Side-chain replacements in a nanobody against a DUF6036 family nucleotidyltransferase

The target is a DUF6036 family nucleotidyltransferase from Prosthecobacter sp., possibly one domain of it: MEISTLTHLLRSVRESAPDRKIIVFGSSSLFASFPDVDPELLGTAVTLDADFFIDPDDQTLREKLEANFGENHAFHNVTGHYGDFVDLRLSESFPEGWRERLVPVPGFDNVFALEPVDMAVTKVAATARSRLWRRLGKGGAERGMKDINTIVALLKGGRMCLDILKKRLDGMDYEPSLIVECSQVMREIEALV

The starting binder is a nanobody of 121 residues: EVQLVESGGGLVQPGGSLRLSCAASGSTISSYPNAWYRQAPGKGRELVAGIYTDGSPGYADSVKGRFTISRDNAKNTLYLQMNSLRPEDTAVYYCAFDEWFGRGSHFLTYWGQGTLVTVSS

Structure prediction before any mutation:
């Protein structure tokens, strides 16, 4: 997603939820930590969506935001990009301390982005979980290398430390089969760095 | 709040059969992938069988052909039919529901308390 489009989406969401903390997570969150890095170099230029929490959460407000800025609605039809307004319960799966590590988004009041290592942990876990389901012999479309390539780009560019990523991932309270699969995903990442 | 309650475990001889049930509340089981895991004594919890939202099942190689995962959407209940049981199938069996968010790019897993299956020779 281009930075100008993301900035327009953020401004519109900020105005539509004036009494909420807005938290950008997923790969689009990297723009707050690395505003001067070309999204092409991070593999984020092809991202069509930005993932949002509103805090305090409110299902009615999320539905209103989705109707204005969500997939197949007015903003998407005009810009080719959209917001995904996610139940704050998902953050129960985030690394401990993620709230204290939030990165303020420059130029916005009470708008934050997920810290890059926390984002990377969530993507390693999502990739690992998708692979566990595919081992059972059934699944949807193959999940691509997009998230792995973004993490590799961050590591190669010195924007994220591998030892910190590994330590934060090791601190997660995952069931053993997911731990094993996350380790395999991490070995794949290490081989590409 | 999602709650999962397993039942149907017990003591069975090798070659026998058991049917496990997982009653769910606070979520609709057909909306998300569901799975059975097991944890043998002294070992980690392992994925045994899964069923996707479209009803398509999948199995670990160790149970393929012997176990059948199914669900009854009207009863909001997940099942595991276990046939030709072996001593190595002895474990605590857990049901799990993956609630997916962000159009399937993120997940949160809910666990039951488990039900013990003992296969003794």
């Amino acid at each position: 997603m281009e930075i100008s489009t993301l900035t327009h989406l953020l401004r519109s969401v900020r105005e539509s939820a004036p009494d909420r903390k807005i938290i950008v997570f997923g790969s689009s969150s990297l723009f707050a930590s690395f505003p001067d890095v070309d999204p092409e170099l991070l593999g984020t230029a092809v991202t069509l969506d930005a993932d949002f929490f509103i805090d305090p959460d409110d299902q009615t407000l999320r539905e209103k935001l989705e109707a204005n800025f969500g997939e197949n609605h007015a903003f998407h039809n005009v810009t080719g990009h959209y917001g995904d307004f996610v139940d704050l319960r998902l953050s129960e799966s985030f690394p401990e301390g993620w709230r204290e590590r939030l990165v303020p988004v420059p130029g916005f009041d009470n708008v934050f982005a997920l810290e890059p290592v926390d984002m990377a942990v969530t993507k390693v876990a999502a990739t690992a979980r998708s692979r566990l389901w595919r081992r059972l012999g059934k699944g949807g479309a193959e999940r691509g290398m997009k998230d792995i390539n973004t993490i590799v780009a961050l590591l190669k560019g010195g924007r994220m430390c591998l030892d910190i990523l590994k330590k934060r991932l090791d601190g997660m309270d995952y069931e053993p089969s997911l731990i094993v699969e996350c380790s395999q995903v991490m070995r794949e990442i290490e081989a590409l760095v | 709040e999602v709650q999962l309650v397993e039942s149907g475990g017990g003591l069975v001889q090798p070659g026998g059969s058991l049917r496990l049930s997982c009653a769910a509340s606070g979520s609709t089981i057909s909306s998300y992938p569901n799975a059975w895991y097991r944890q043998a004594p002294g070992k980690g919890r392992e994925l045994v069988a899964g069923i996707y939202t479209d009803g398509s099942p999948g199995y670990a190689d160790s149970v393929k052909g012997r176990f059948t995962i199914s669900r009854d959407n009207a009863k909001n209940t997940l099942y595991l039919q276990m046939n030709s049981l072996r001593p190595e199938d002895t474990a605590v069996y857990y049901c799990a529901f993956d609630e997916w968010f962000g159009r399937g790019s993120h997940f949160l897993t809910y666990w039951g308390q488990g039900t013990l299956v003992t296969v003794s020779s």

The site includes a helical stretch of the target bearing Ala126, Arg129, Trp133 and Leu136, another bearing Arg89 and Leu90, and strand residues such as Phe25, Asp51 and Asp84. The nanobody's CDR1 and CDR2 loops gather around target Trp133, with framework residues alongside, while CDR3 reaches across to the strands. Numbering is sequential along each chain and follows no antibody scheme.

All structures and changes in binding here are computed rather than measured. Each variant is made from the best design so far, called the incumbent, and compared with it.

The first variant is D98I. Binder Asp98, in CDR3, forms a salt bridge with target Arg129 and a hydrogen bond to target Trp133. When D98I is introduced into the incumbent, predicted binding is weakened, and the starting design stays. The variant cannot be placed reliably on the target, so its contacts are unknown. Isoleucine has neither a charge nor a hydrogen-bonding group, which probably costs it both interactions.

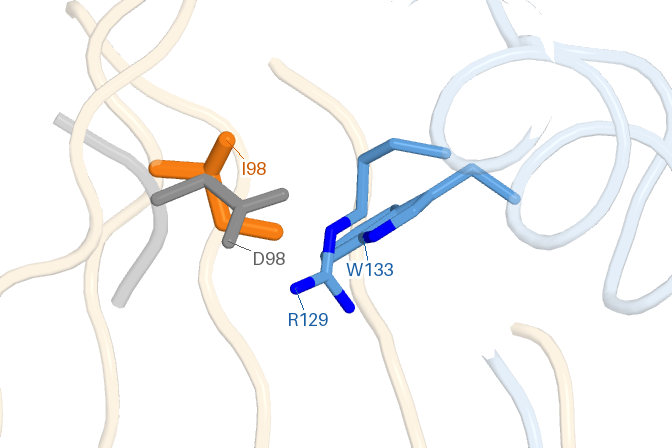
D98I beside target Arg129 and Trp133, with the old side chain in gray, the new one in orange and target residues in blue. Throughout, dashed lines are the polar contacts of just the one model drawn; some don't hold up in repeat predictions, and the text doesn't count them.

The next variant combines P33A with D98Y. Binder Pro33, in CDR1, rests against target Trp133, the same residue that Asp98 engages along with target Arg129. Following these replacements, the target is expected to be bound less well than by the incumbent, and neither is kept. No dependable complex emerges. Loss of the salt bridge is a plausible cause, though this variant cannot separate the two changes.

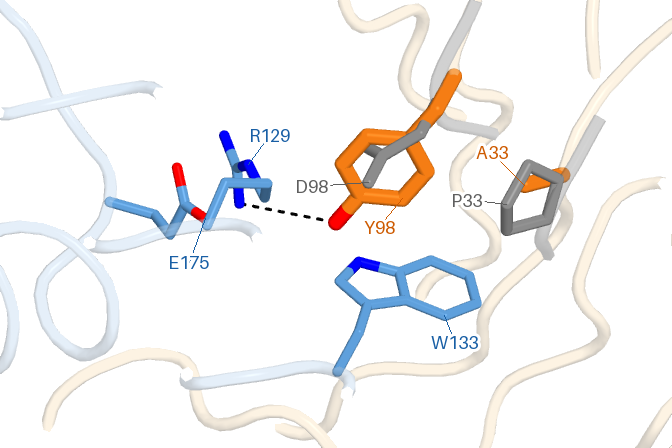
P33A and D98Y with target Arg129, Trp133 and Glu175.

Another pairing is Y52V with D98I. Binder Tyr52, in CDR2, lies against target Trp133 and Lys138, so both of the old residues touch that tryptophan. From what the model says, the pair likely diminishes binding, and it is dropped. The binding geometry is uncertain. Since D98I is unfavorable by itself, the result says little about valine at position 52.

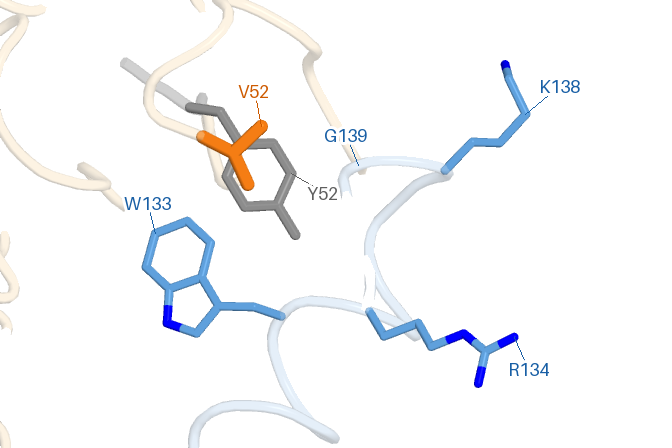
Y52V with target Trp133, Arg134, Lys138 and Gly139.

P33F and D98M then replace the proline on target Trp133 and the aspartate that bonds to target Arg129 and Trp133. With both in the incumbent, modelled binding is weakened, so they are set aside. There is no trustworthy structure to inspect. Methionine is flexible but neutral, and a larger hydrophobic group at position 33 apparently does not make up for the missing charge.

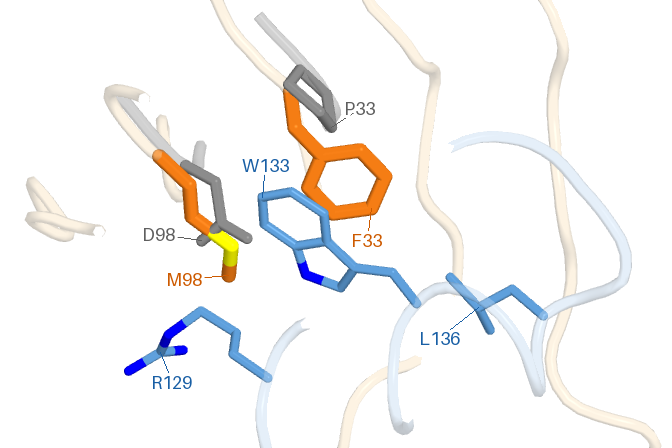
P33F and D98M with target Arg129, Trp133 and Leu136.

Y59W and G102W introduce two tryptophans. Binder Tyr59, in CDR2, shares a backbone-to-backbone hydrogen bond with target Leu136, and Gly102, in CDR3, only grazes target Asp84. After this change, the target is predicted to be bound less well, and the incumbent stands. The model settles on no clear arrangement. A backbone bond gains nothing obvious from a bigger side chain, and tryptophan may crowd the space around position 102, but either replacement could be responsible.

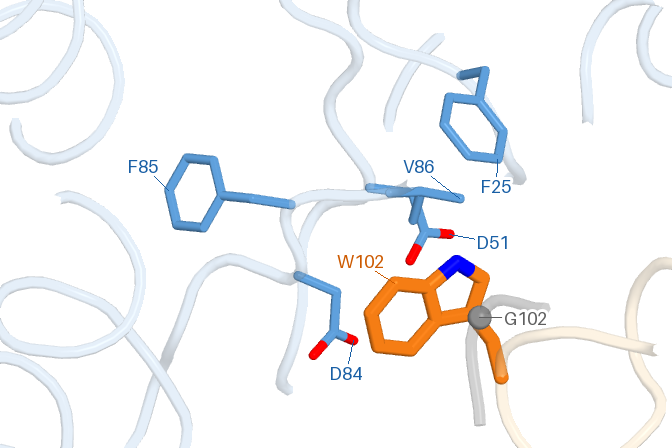
G102W with target Phe25, Asp51, Asp84 and Val86.

Y110D changes a tyrosine at the end of CDR3 that hydrogen-bonds to target Arg89. According to the model, it likely diminishes binding greatly, and it is rejected. An aspartate near an arginine might seem to promise a salt bridge, but no reliable complex supports one. Its much shorter side chain may fail to reach the partner that tyrosine does.

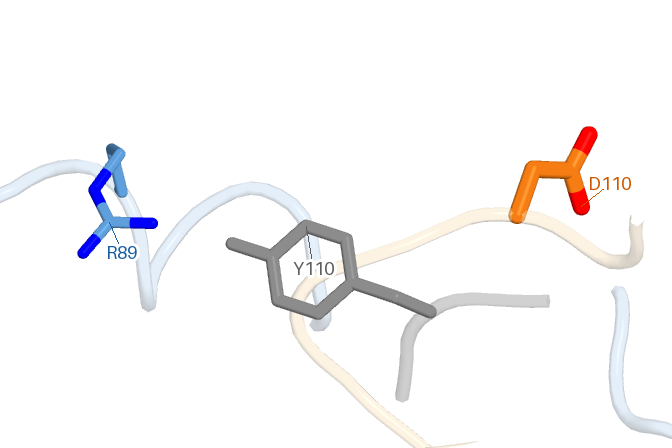
Y110D, laid onto the earlier design's pose, with target Arg89.

L108N puts a polar amide in place of a CDR3 leucine that leans on target Glu92. When it is introduced, predicted binding is left essentially unchanged, and the incumbent keeps its leucine. The asparagine settles against neighboring target Ser93. This position seems able to trade one contact for another without needing a hydrophobic side chain.

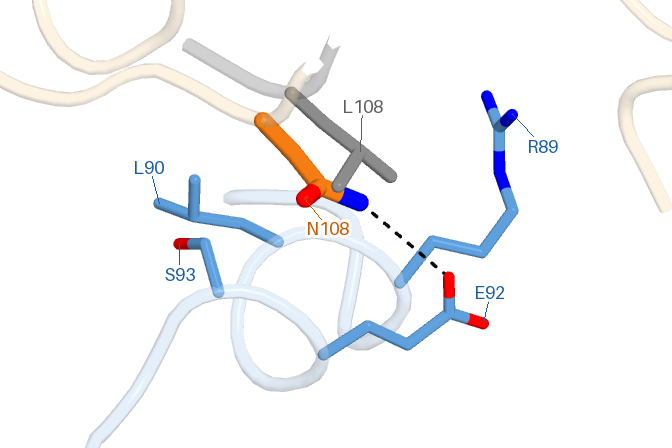
L108N with target Arg89, Leu90, Glu92 and Ser93.

A35Y comes together with T109D. Binder Ala35, in CDR1, touches target Trp133, and Thr109, in CDR3, hydrogen-bonds to target Arg129. Following the pair, the target is expected to be bound far worse than by the incumbent, so both are discarded. The variant's placement is too uncertain to give contacts. Tyrosine may be too bulky for the alanine's space, or a second carboxylate may disturb the bonding around target Arg129.

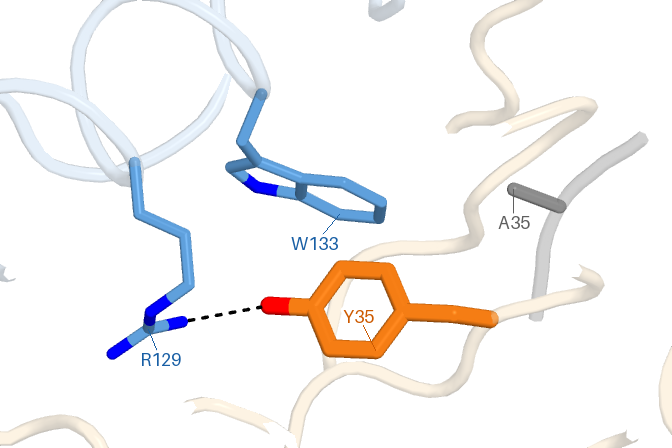
A35Y with target Arg129 and Trp133.

D98Y now appears alone, replacing the aspartate that bonds to target Arg129 and Trp133. The model indicates that it likely diminishes binding by a wide margin, and Asp98 stays. Again no credible complex results. The penalty is larger than when P33A accompanies it, for reasons that cannot be read from a structure. Every variant with a neutral residue here has fared worse, which suggests that the charge matters.

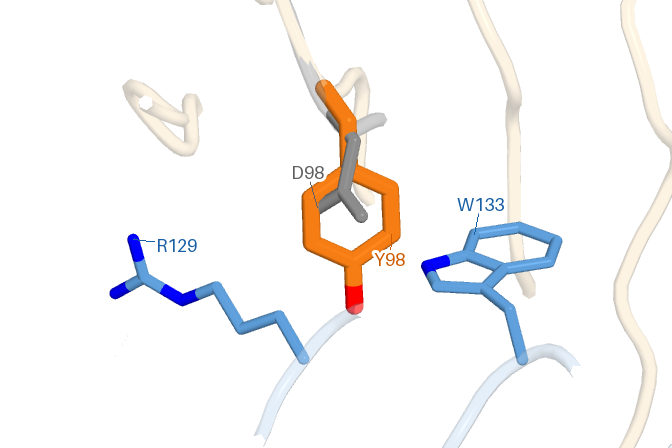
D98Y with target Arg129 and Trp133.

G102S gives a small hydroxyl side chain to the CDR3 glycine that lightly brushes target Asp84. When it enters the incumbent, predicted binding is greatly improved, and this variant becomes the new incumbent. Ser102 forms a hydrogen bond to target Asp51. Elsewhere, binder Trp100 gains contact with target Ala126, while binder Phe107 loses contact with target Leu178. Serine probably suits this acidic patch because it offers a hydrogen-bond donor in very little volume, unlike the tryptophan tried earlier.

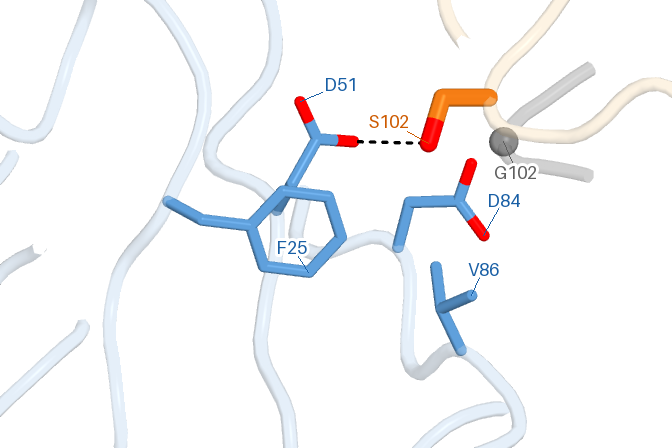
G102S with target Phe25, Asp51, Asp84 and Val86.

On this background come D98E and G104T. Binder Asp98 bonds to target Arg129 and Trp133, and Gly104, in CDR3, makes a backbone hydrogen bond to target Arg143. With both changes, the target is predicted to be bound far worse, and neither is carried forward. Glu98 keeps the salt bridge and the hydrogen bond and presses against both partners. Thr104 touches target Asp51 and lacks the bond to Arg143, while binder Phe101 picks up target Asp87. The longer acid may fit awkwardly, or the loop may need glycine's backbone freedom.

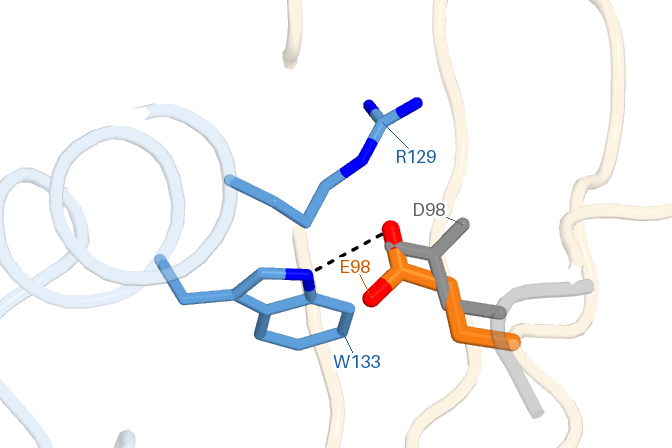
D98E with target Arg129 and Trp133.

P33M exchanges the CDR1 proline lying on target Trp133 for methionine. From what the model says, this likely enhances binding, and it joins G102S in the incumbent. Met33 still lies on the tryptophan. In CDR3, Trp100 gains contact with target Ser130 and Arg103 with target Tyr82, while Phe107 loses a backbone hydrogen bond to target Ser93. A longer, pliable side chain may cover the indole ring better, and removing proline may also let the binder sit differently.

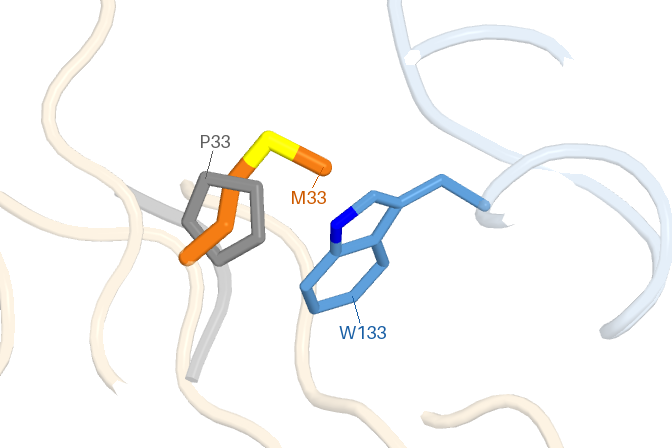
P33M with target Trp133.

F107M places methionine in CDR3, where the incumbent's Phe107 nestles among target Ala125, Ala126, Arg129 and Leu178. When it is introduced, computed binding is sharply weakened, and phenylalanine is retained. Met107 keeps target Ala125 and Arg129 and makes a backbone hydrogen bond to target Ser93, but no longer reaches Ala126 or Leu178. Binder Glu1 gains a salt bridge with target Arg89, and Arg103 stops resting on target Tyr82. The broad ring probably fills this largely nonpolar patch in a way that a slender chain cannot.

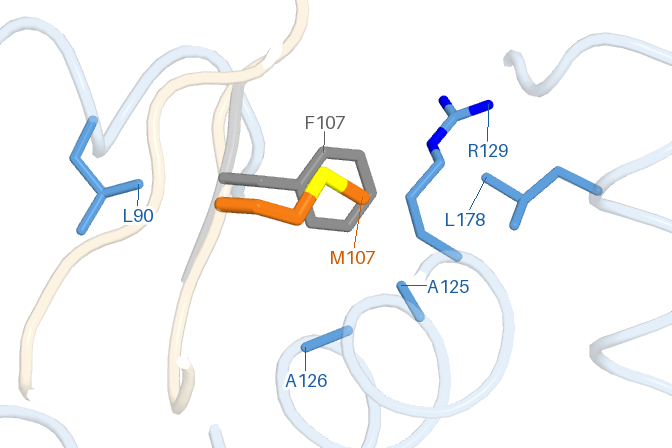
F107M with target Leu90, Ala125, Ala126, Arg129 and Leu178.

W100Y and S105T both fall in CDR3. Binder Trp100 lies along target Ala126, Arg129 and Ser130, whereas Ser105 only skims target Lys123, Ala126 and Arg143. Following these replacements, the target is expected to be bound less well, and the incumbent remains. Tyr100 makes just marginal contact with target Arg129 and Trp133, Thr105 is as loosely engaged as the serine, and binder Arg103 loses its packing against target Tyr82. The smaller ring at position 100 is the likelier cause, although it is not tested alone.

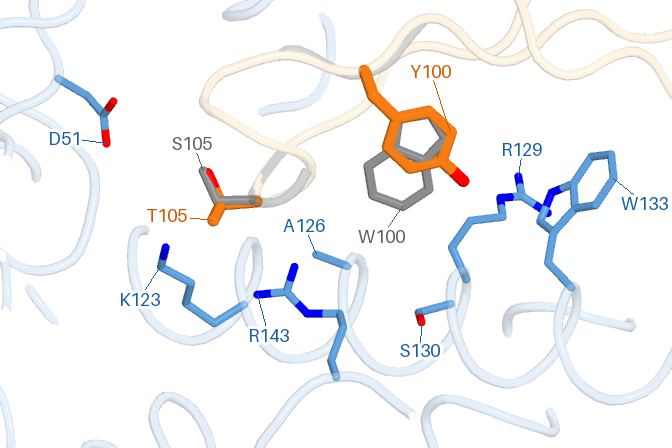
W100Y and S105T with target Lys123, Ala126, Arg129, Ser130, Trp133 and Arg143.

W100M and S105Q revisit the same two residues, the tryptophan against the target helix and the serine at the fringe of contact. The model suggests that this pair likely diminishes binding, so it is not adopted. Gln105 gains a hydrogen bond to target Lys123, but Met100 retains only target Arg129. The hydrogen bonds from binder Asp98 to target Trp133 and from binder Thr109 to target Arg129 also disappear. The large indole may help hold this part of the interface in register.

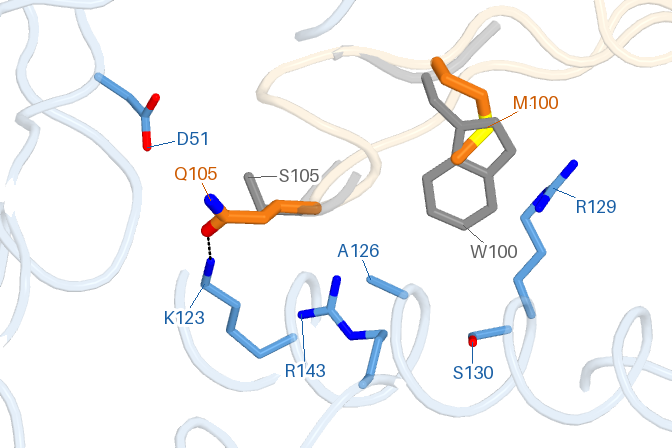
W100M and S105Q with target Lys123, Ala126, Arg129, Ser130 and Arg143.

Y52F is paired with H106Y. In the incumbent, Tyr52 hydrogen-bonds to the backbone of target Trp133 and Lys138 and lies against them and target Gly139 and Gly140. His106, in CDR3, contacts target Phe25, Leu90 and Thr122. When both replacements are introduced, predicted binding is improved, and they join P33M and G102S in the incumbent. Phe52 gives up the hydrogen bonds and rests on target Trp133 and Leu136. Tyr106 keeps the histidine's neighbors, adds target Lys123, and hydrogen-bonds to both that lysine and target Asp51. Binder Trp100 loses target Ala126. Tyrosine's longer polar reach is an appealing explanation, but the nonpolar fit of Phe52 may also contribute.

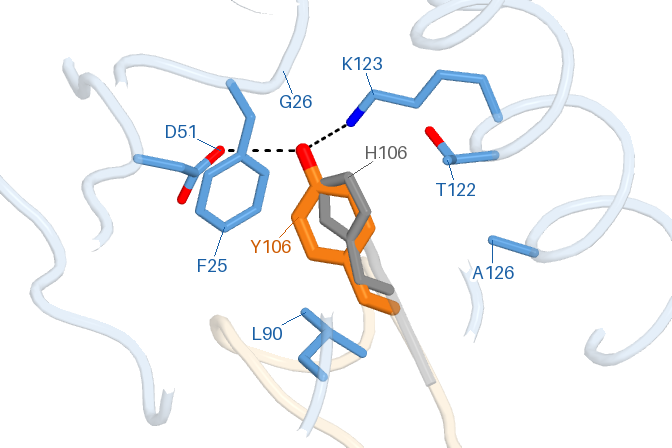
H106Y with target Phe25, Asp51, Leu90, Thr122 and Lys123.

G50A adds a methyl group to a CDR2 glycine in faint contact with target Trp133 and Leu136. After this replacement, the target is predicted to be bound far worse, and glycine stays. Ala50 presses on target Trp133, as binder Asp98 now does too. Binder Tyr37 gains target Glu175 and Phe52 gains target Gly137, while framework Arg45 loses target Pro176. These contacts do not explain so large a penalty. Possibly the methyl group nudges the tryptophan out of its preferred seat.

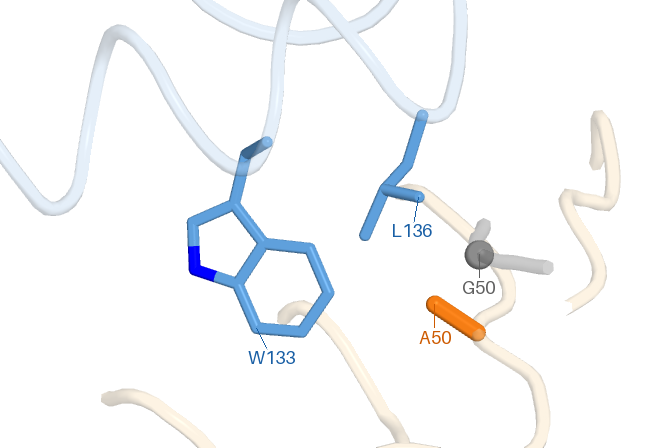
G50A with target Trp133 and Leu136.

D98E is next combined with S105T. Binder Asp98 still bonds to target Arg129 and Trp133, and Ser105 sits at the edge of target Lys123, Ala126 and Arg143. By the model's account, the pair likely diminishes binding severely, and the incumbent is unchanged. Glu98 preserves both bonds and lies against both partners, Thr105 makes a backbone hydrogen bond to target Arg143, and binder Leu47 gains target Trp133. However, binder Tyr106 loses its bond to target Asp51 and Leu108 its contact with target Glu92. Both Glu98 variants fare very poorly, which suggests that the extra length is costly, though neither isolates it.

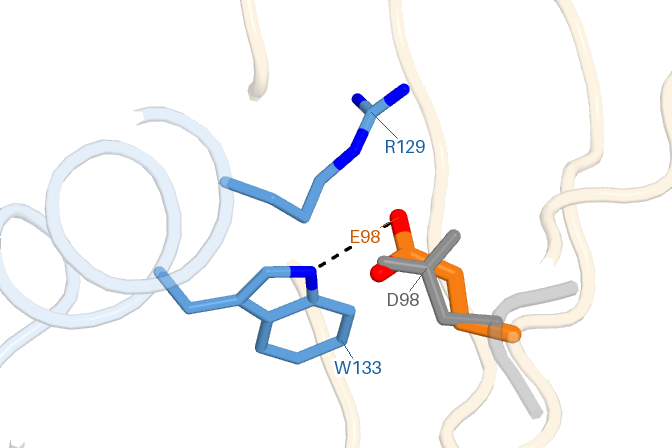
D98E with target Arg129 and Trp133.

The best design overall carries P33M, Y52F, G102S and H106Y. It is predicted to bind far better than the starting nanobody, and its interface is modelled with confidence.

Its sequence is: EVQLVESGGGLVQPGGSLRLSCAASGSTISSYMNAWYRQAPGKGRELVAGIFTDGSPGYADSVKGRFTISRDNAKNTLYLQMNSLRPEDTAVYYCAFDEWFSRGSYFLTYWGQGTLVTVSS

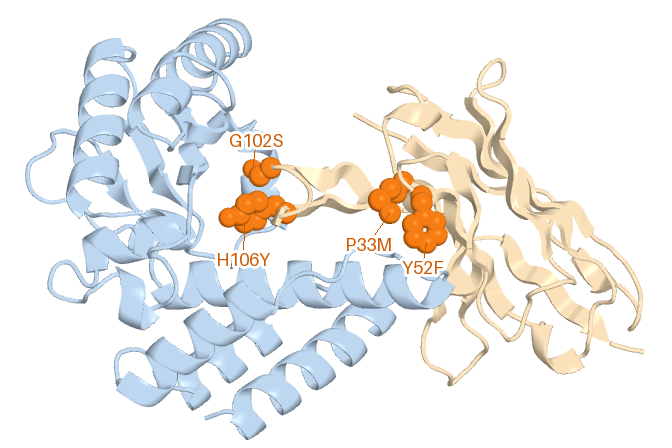
The whole final complex, with the target in pale blue, the binder in pale orange and the side chains that differ from the start as orange spheres.

The predictions favor a binder organized around target Arg129 and Trp133. A short acid at binder position 98 bonds to both, while Tyr37 and Thr109 add hydrogen bonds to the arginine and the large rings of Trp100 and Phe107 lie against it. Around the target tryptophan, the preferred arrangement is a flexible hydrophobic Met33, with small Ala35 and Gly50 and an aromatic ring at position 52.

On the target's strands, the predictions favor hydroxyl groups that reach Asp51, supplied by binder Ser102 and Tyr106, the latter tested only together with Phe52. Binder Arg103 pairs with target Asp49 and Asp84, and binder Glu99 and Tyr110 hold target Arg89. Position 108 accepts either leucine or asparagine.

The predictions argue against removing the charge at binder position 98, adding even a methyl group at 50, or exchanging the rings at 107 and 110 for methionine and aspartate respectively. With less certainty, because the replacements come in pairs, they also disfavor a longer acid at 98, a smaller side chain at 100, large aromatics at 35 or 102, and threonine at 104. At this site, a new contact or hydrogen bond does not by itself mean better predicted binding, and the favored side chains match the available space as well as the local chemistry.